Mutating an antibody Fv against a KdpD-associated response regulator

The starting design was an antibody Fv set against several helices and a loop of its target, an Actinomycetes DNA-binding response regulator from the two-component system with KdpD. All structures and binding changes here were predicted by computation, and none was observed in an experiment.

Target, possibly a single domain of the protein: MRRGTEVKLTPTEWHLVEALVRRAGTLVPGAQLLAEVWGPGYENQGNYLRVYFAQLRRKLEDVPSAPRHFITEPGLGYRFEP

Starting design: VH: EVQLQESGPSLVKPSQTLSLTCSVTGDFVSFHLRSWIRKFPGNKLEYMGYINFLGDIYYHPSLKSRISITRDTSKNQYYLQLNSVTTEDTATYYCASHNNFVWGAGTTVTVSS VL: DIVLTQSPATLSVTPGDSVSLSCRASQSVLSNLHWYQQKSHESPRLLIKYADTLESGIPSRFSGSGSGTDFTLSINSVETEDFGMYFCQQGLSVPVTFGGGTKLEIK

Predicted complex (target, then binder):
């Protein structure tokens, strides 16, 4: 929930958030997230993560362009910061 | 509590179509990645395929010509169809949710004349 | 296809012994490797997910380690209910594959 308005996540967005939050503070390789969230065989679809992180930031960050929680480490992976 | 339960015939004749249903309770069928897995005599496991939240489908290449996985959100079920079965398709069939690791109890299907 | 090779094929032990089971992947699966136990006439039971994370409700005598290609399931002080088949599964790439299994049996 964000700013007194209930935030609605799609199933994909929900699973992505859950996977990151389960590993809060830990860098997760993009290929692992892709296979975990979309399924085996998606490990090379990095554009999906870019699109979905942009959507998550828009829904859940105070300033999406300067995220505090949904962090991308270019070339290395993705992380949720509490 | 999430539960998955397989149902369908225990005996199918060669060349017929094997049809199994997985009933999901405690969860919406479209919320998790839903898969079918089978265990052959001799304890070998084969991941047959899945349908994910977006409706995208993956099938094992050796089965691609004769397998179908579908779902029905109004009944909260998903399905396996395997055409043109042979005695080599005799196995215990499991439905499973890939991302939360929930498995059904399994149903043994024998393919025999 | 990513081949998962489990060793040993059979492990005979006395209750109270500590054991390690190996799963080796033909190419990296990152940490997308899971361990299951299956007893006769039962469905598989998840023990360890993502290489090292113990599933809720599983006794702490079970632990997992490894990443990439080499993975280990450890059981400290085997109990009589632990006898059965153990197998690993990778979920990174298609086709999704399982190891051939290790049978843990009473000596």
């Amino acid at each position: 929930m964000r700013r007194g308005t209930e935030v609605k996540l799609t199933p994909t967005e929900w699973h992505l958030v859950e996977a990151l939050v389960r590993r809060a503070g830990t860098l997760v390789p993009g290929a692992q997230l892709l296979a975990e969230v979309w399924g085996p065989g998606y490990e090379n679809q990095g554009n999906y993560l870019r699109v979905y992180f942009a959507q998550l930031r828009r829904k859940l960050e105070d300033v999406p362009s300067a995220p505090r929680h949904f962090i991308t480490e270019p070339g290395l992976g993705y992380r949720f910061e509490p | 509590e999430v539960q998955l339960q397989e149902s369908g015939p225990s005996l199918v004749k060669p060349s017929q179509t094997l049809s199994l249903t997985c009933s999901v309770t405690g969860d919406f069928v479209s919320f998790h990645l839903r898969s079918w897995i089978r265990k052959f005599p001799g304890n070998k496991l084969e991941y047959m395929g899945y349908i994910n939240f977006l409706g995208d489908i993956y099938y094992h290449p050796s089965l691609k010509s004769r397998i179908s996985i579908t779902r029905d959100t109004s009944k909260n079920q998903y399905y396996l169809q395997l055409n043109s079965v042979t005695t080599e398709d005799t196995a215990t069939y499991y439905c499973a949710s890939h991302n939360n690791f929930v498995w059904g109890a399994g149903t043994t299907v024998t393919v025999s004349s | 296809d990513i081949v998962l090779t489990q060793s040993p094929a059979t492990l005979s032990v006395t209750p109270g012994d500590s054991v390690s089971l190996s799963c080796r992947a033909s190419q990296s699966v990152l940490s997308n490797l899971h361990w299951y136990q299956q007893k006769s006439h039962e469905s598989p039971r998840l023990l360890i997910k993502y290489a090292d994370t113990l599933e809720s409700g599983i006794p702490s005598r079970f632990s997992g380690s490894g990443s990439g290609t080499d993975f280990t399931l450890s059981i400290n002080s085997v109990e009589t209910e632990d006898f059965g088949m153990y197998f690993c599964q990778q979920g990174l790439s298609v086709p999704v594959t399982f190891g051939g299994g290790t049978k843990l049996e009473i000596k």

Residues were numbered sequentially along each chain, without an antibody numbering scheme. The target loop around Pro40 lay between the antibody's chains, met by heavy-chain Tyr50 and His98 and light-chain Val94 and Val96. On one side, heavy-chain Phe31 and Phe53 covered the target helix bearing Pro11 and His15. On the other, the light chain reached target Arg22, Ala31, Gln32 and Glu36.

1. The first step mutated heavy-chain phenylalanine 31 to arginine in CDR-H1. The phenylalanine had rested on target Pro11, Trp14 and His15. Computed binding was about the same, so the starting design stayed. Arginine only grazed His15, but heavy-chain Asn99 gained a hydrogen bond to the target Glu36 backbone, perhaps offsetting the lost packing.

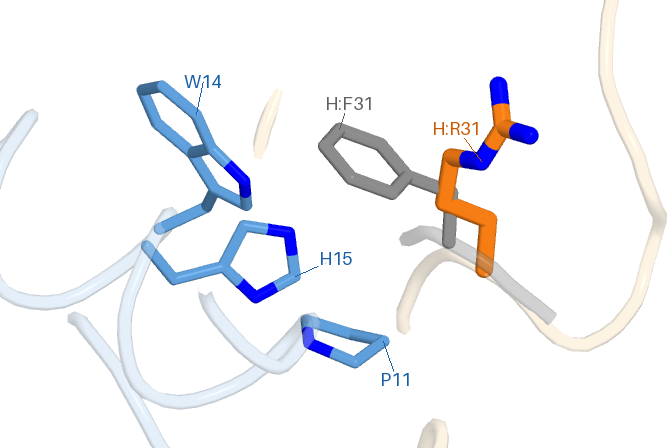
Heavy-chain phenylalanine 31 (gray) to arginine (orange), with target Pro11, Trp14 and His15 (blue). Only one of the repeated predictions is pictured each time, with dashes for its possible hydrogen bonds; the text goes by what most predictions agree on, which may be fewer bonds.

2. Heavy-chain asparagine 52 to glutamine lengthened a CDR-H2 side chain that hydrogen-bonded to the backbone of target Trp38. The mutation was predicted to boost binding and was kept. That bond survived, and heavy-chain His98 gained hydrogen bonds to the backbone of target Ala35 and Glu36, although heavy-chain Tyr50 stopped packing against target Pro40. The longer amide may have let CDR-H3 settle more favorably.

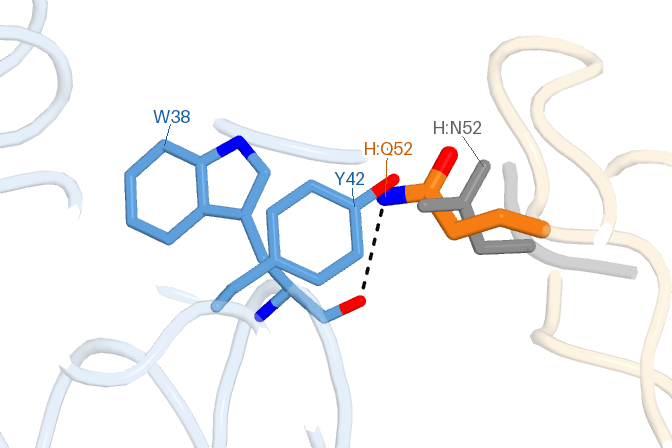
Heavy-chain asparagine 52 to glutamine, with target Trp38 and Tyr42.

3. Light-chain valine 94 to alanine trimmed a CDR-L3 residue lying against target Pro40 and Gly41. Computed binding went down, and valine stayed. Alanine reached only Pro40, while light-chain Leu92 lost its backbone hydrogen bond to target Gly41 and its contact with target Glu43. Valine's branched side chain probably helped seat this loop.

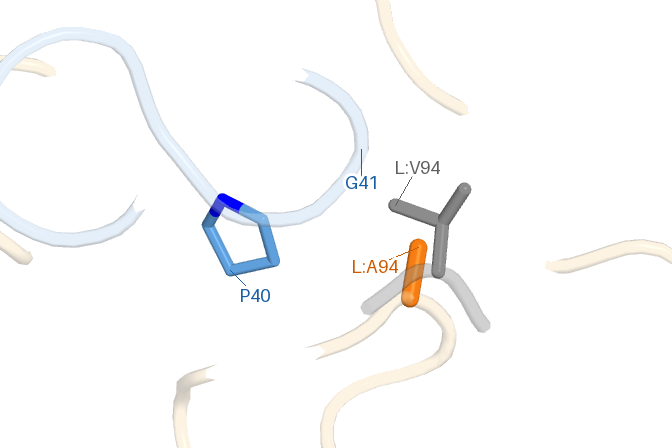
Light-chain valine 94 to alanine, with target Pro40 and Gly41.

4. Light-chain tyrosine 50 to threonine removed a CDR-L2 ring that leaned on target Arg22 and Glu36. The predicted effect was neutral, and the mutation was dropped. Threonine made only glancing contacts, while heavy-chain Asn99 gained a hydrogen bond to the target Glu36 backbone. Either the ring contributed little or that bond compensated.

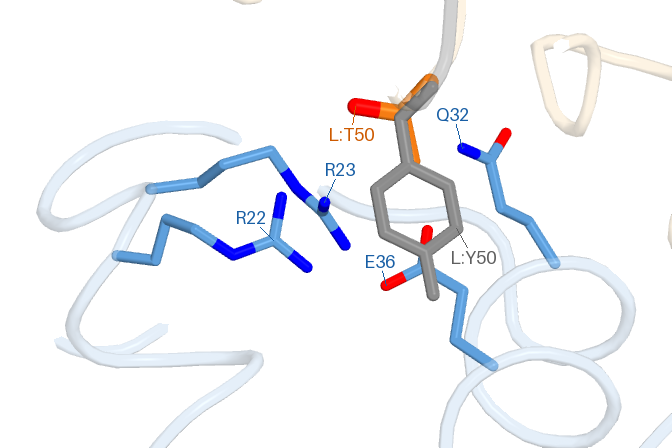
Light-chain tyrosine 50 to threonine, with target Arg22, Arg23, Gln32 and Glu36.

5. Light-chain asparagine 32 to serine altered a CDR-L1 residue whose backbone hydrogen-bonded to target Gln32. The variant came out level in the prediction and was set aside. Serine scarcely reached Gln32, and light-chain Tyr50 came off target Arg22. A new bond from heavy-chain Asn99 to the target Glu36 backbone may have balanced these losses.

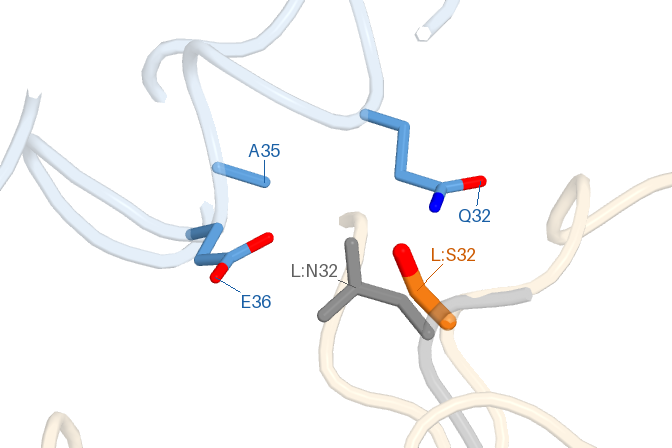
Light-chain asparagine 32 to serine, with target Gln32, Ala35 and Glu36.

6. Light-chain glycine 91 to threonine added a side chain where CDR-L3 just brushed target Ala35 and Pro40. This design was predicted to bind more tightly and became the best design so far. Threonine itself still made little contact. However, heavy-chain Asn99 gained hydrogen bonds to the backbone of target Glu36 and Val37, and light-chain Asn32 exchanged its backbone bond to target Gln32 for packing. The benefit was probably indirect, with threonine steadying a loop that glycine had left flexible.

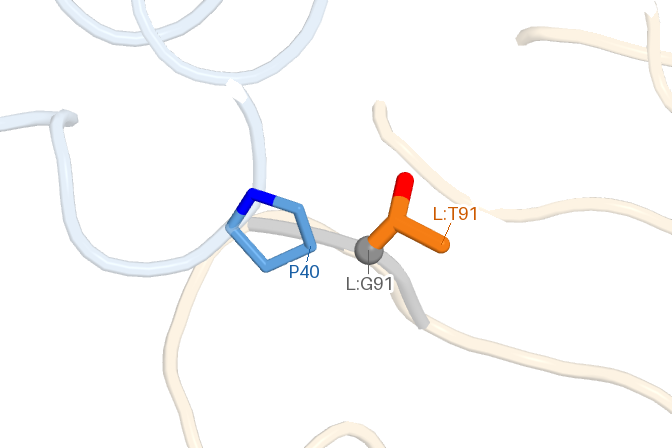
Light-chain glycine 91 to threonine, with target Pro40.

7. Light-chain asparagine 32 to serine was tried again, now that the asparagine packed against target Gln32 and hydrogen-bonded to its backbone. Computed binding hardly moved, and asparagine remained. Serine gave up both interactions with no gain elsewhere, suggesting that they were worth little.

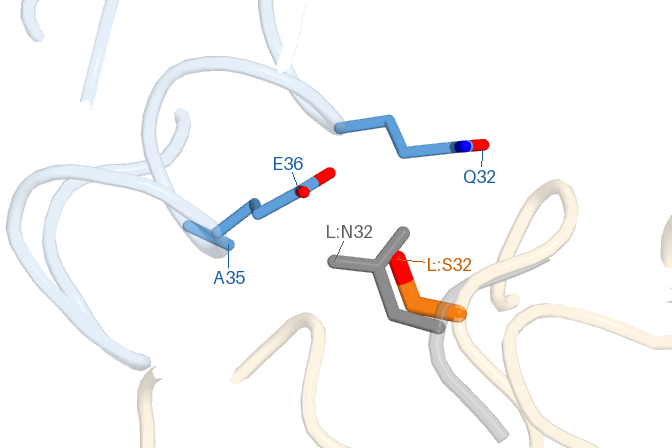
Light-chain asparagine 32 to serine, beside target Gln32, Ala35 and Glu36.

8. Light-chain threonine 53 to glutamate changed a CDR-L2 residue at the edge of target Arg22 and Arg23. The predicted effect was positive, and the mutation was carried forward. Glutamate formed salt bridges with both arginines, and no other contacts changed. Its longer reach and negative charge likely suited this positive patch.

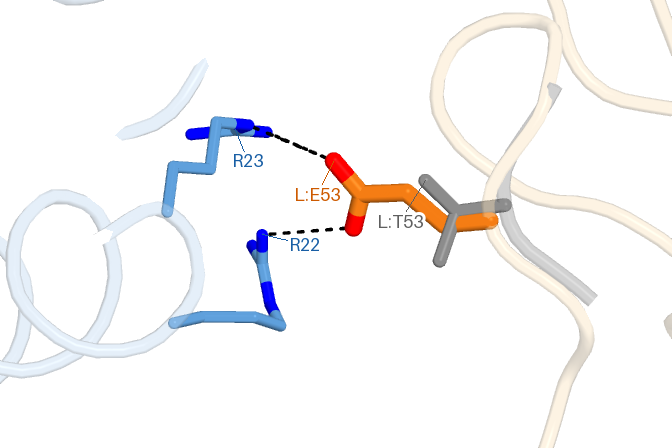
Light-chain threonine 53 to glutamate, with target Arg22 and Arg23.

9. Light-chain threonine 91 to glycine reversed step 6, removing a side chain that only skimmed target Ala35 and Pro40. The reversal was predicted to diminish binding, so threonine stayed. Glycine was equally peripheral, but light-chain Asn32 lost its hold on target Gln32, which bonded to the light-chain Ser31 backbone instead. This again suggested that threonine supported the surrounding loops.

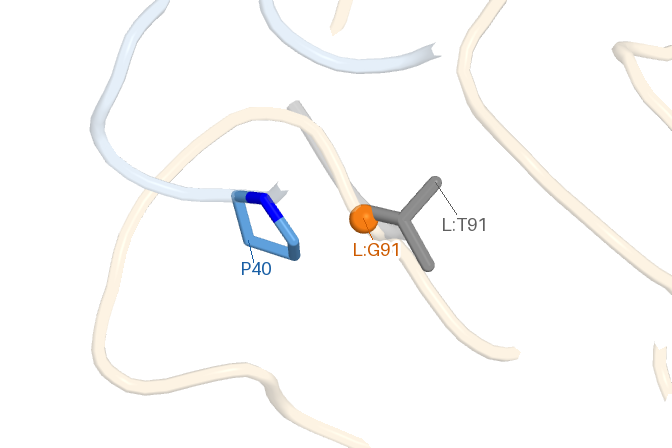
Light-chain threonine 91 to glycine, with target Pro40.

10. Light-chain serine 93 to threonine added a methyl group to a CDR-L3 residue hydrogen-bonded to target Glu43. Predicted binding was essentially unchanged, and serine was retained. Threonine made the same bond, presumably through its own hydroxyl, though light-chain Leu92 lost its backbone bond to target Gly41.

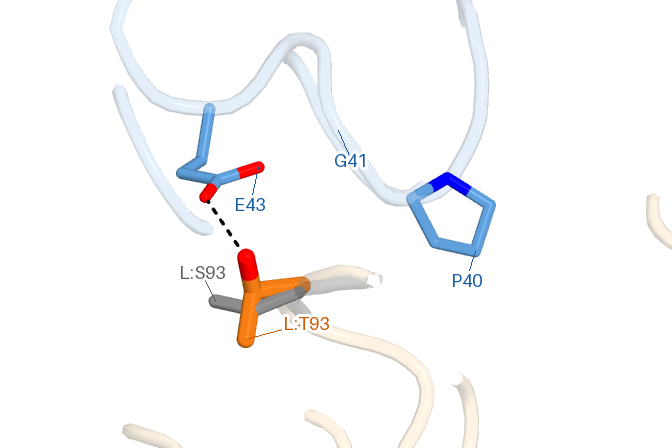
Light-chain serine 93 to threonine, with target Pro40, Gly41 and Glu43.

11. Heavy-chain phenylalanine 31 to tryptophan enlarged the ring covering target Pro11, Trp14 and His15. In the prediction it tied with the best design so far and was not kept. Tryptophan covered Pro11 and Trp14 and preserved the backbone hydrogen bond to His15, but no longer packed against it. The extra ring area apparently offered nothing.

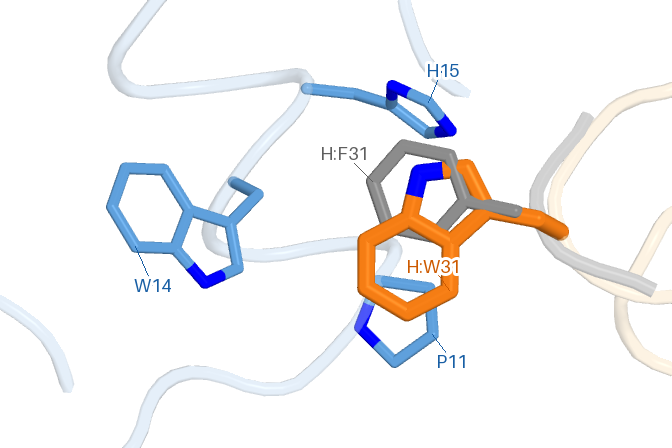
Heavy-chain phenylalanine 31 to tryptophan, with target Pro11, Trp14 and His15.

12. Light-chain leucine 30 to isoleucine reshaped a CDR-L1 contact with target Ala31 and Gln32. Computed binding held steady, and leucine stayed. Isoleucine kept both contacts and added target Pro29, so the two similarly sized hydrophobic residues seemed interchangeable here.

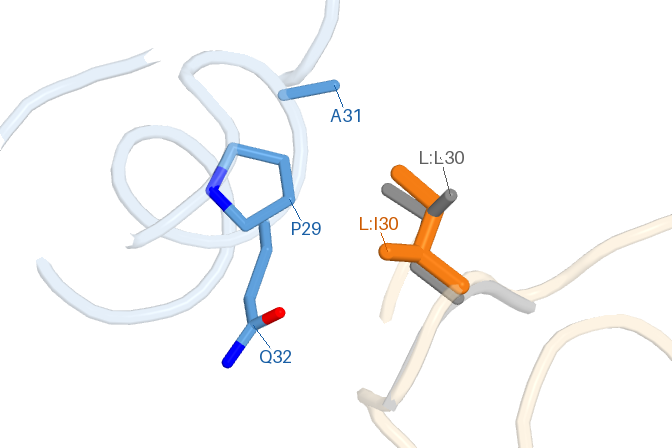
Light-chain leucine 30 to isoleucine, with target Pro29, Ala31 and Gln32.

13. Heavy-chain tyrosine 50 to glycine removed the CDR-H2 side chain that hydrogen-bonded to the target Pro40 backbone. Computed binding went down sharply, and the mutation was discarded. Glycine had no lasting contact with the target. Heavy-chain Leu33 and Gln52 engaged Pro40 instead, while heavy-chain Phe31 came away from target Trp14 and His15. The tyrosine's bulk and hydroxyl probably helped position the heavy chain as a whole.

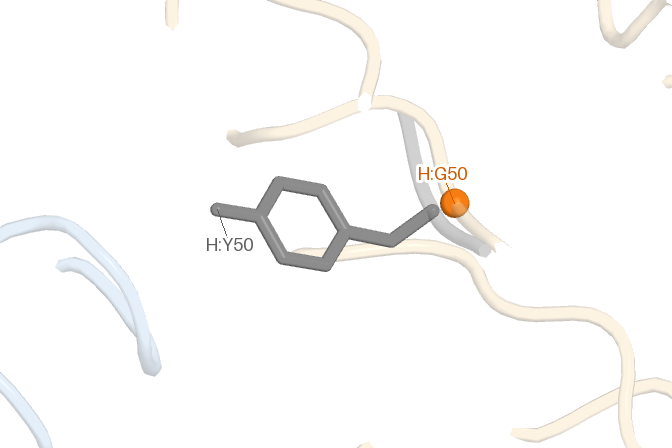
Heavy-chain tyrosine 50 to glycine, with the earlier binder laid onto the new pose.

14. Light-chain asparagine 32 to lysine put a long, positive side chain where asparagine had nestled against target Gln32 and bonded to its backbone. The variant was predicted to bind far more weakly and was dropped. Its placement on the target was too uncertain to assign contacts. Since serine had been tolerated, lysine's size or charge was a likelier cause than the loss of asparagine.

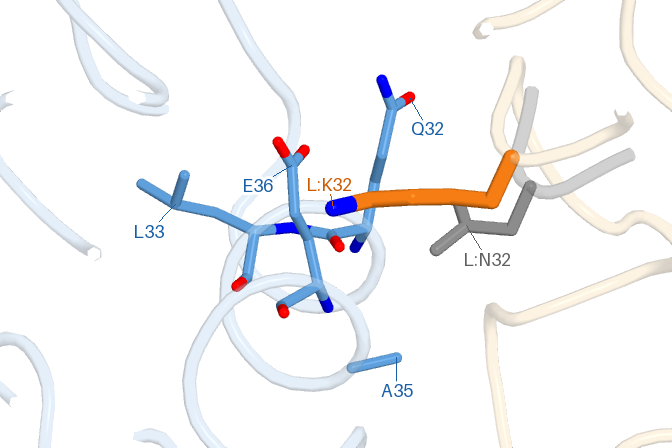
Light-chain asparagine 32 to lysine, laid onto the earlier design's pose, with target Gln32, Leu33, Ala35 and Glu36.

15. Light-chain serine 93 to histidine placed a ring at the hydrogen bond to target Glu43. The prediction showed no appreciable change, leaving serine in place. Histidine kept the bond and also lay against Glu43. As with threonine, a polar partner seemed sufficient.

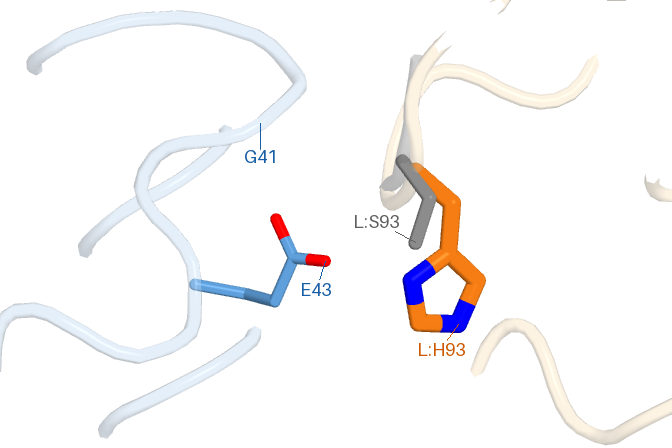
Light-chain serine 93 to histidine, with target Gly41 and Glu43.

16. This step combined heavy-chain phenylalanine 31 to arginine with heavy-chain asparagine 99 to glutamate. Phenylalanine had covered target Pro11, Trp14 and His15, while the CDR-H3 asparagine touched His15 and bonded to the target Glu36 backbone. The pair came out ahead in the prediction and was kept. Arginine packed only against Pro11, and glutamate against His15. Heavy-chain His98 gained contact with target Gly39 and light-chain Leu92 with target Ala31, but heavy-chain His32 and Phe53 left target His15. These contacts did not readily explain the gain. Arginine alone had been neutral in a different background, so neither mutation could be credited separately.

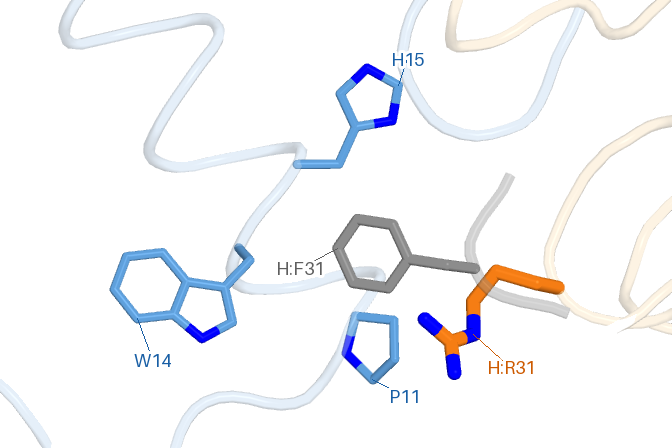
Heavy-chain phenylalanine 31 to arginine, with target Pro11, Trp14 and His15.

17. Heavy-chain aspartate 56 to glutamate was paired with light-chain threonine 91 to tyrosine. The CDR-H2 aspartate had hydrogen-bonded to target Tyr42 and rested against it, while threonine lay just within reach of target Ala35 and Pro40. The pair came out far behind in the prediction and was rejected. Glutamate hardly touched Tyr42, and the new tyrosine pressed against Pro40. Among other shifts, heavy-chain His98 and Glu99 lost contact with target Gly39 and His15, respectively. Crowding by the ring, the lost Tyr42 bond, or both could have been responsible.

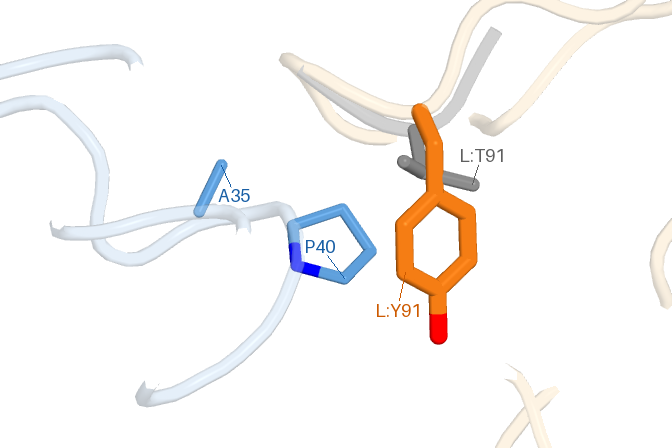
Light-chain threonine 91 to tyrosine, with target Ala35 and Pro40.

The best design overall came from step 16 and was predicted to bind far more tightly than the start. Its new residues were heavy-chain Arg31, Gln52 and Glu99 and light-chain Glu53 and Thr91.

Final design: VH: EVQLQESGPSLVKPSQTLSLTCSVTGDFVSRHLRSWIRKFPGNKLEYMGYIQFLGDIYYHPSLKSRISITRDTSKNQYYLQLNSVTTEDTATYYCASHENFVWGAGTTVTVSS VL: DIVLTQSPATLSVTPGDSVSLSCRASQSVLSNLHWYQQKSHESPRLLIKYADELESGIPSRFSGSGSGTDFTLSINSVETEDFGMYFCQQTLSVPVTFGGGTKLEIK

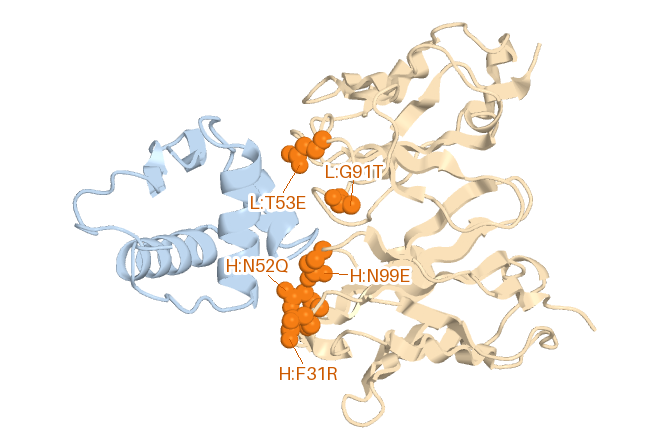
The final complex, with the target pale blue, the binder pale orange and the side chains that differ from the start as orange spheres.

The predictions favored a binder that enclosed the target's Pro40 loop, with tyrosine at heavy-chain 50 bonding to its backbone and a branched hydrophobic residue, valine, at light-chain 94. Heavy-chain His98 and light-chain Val96 shared this site but were never varied. Around it, they favored glutamine at heavy-chain 52 for the target Trp38 backbone, an acidic side chain at light-chain 53 facing target Arg22 and Arg23, and threonine over glycine at light-chain 91. Heavy-chain Arg31 and Glu99 were favored as a pair, while light-chain 30, 50 and 93 tolerated the alternatives tried. The predictions argued against shrinking heavy-chain Tyr50 or light-chain Val94, placing lysine at light-chain 32, where small polar residues fitted, and combining heavy-chain Glu56 with light-chain Tyr91.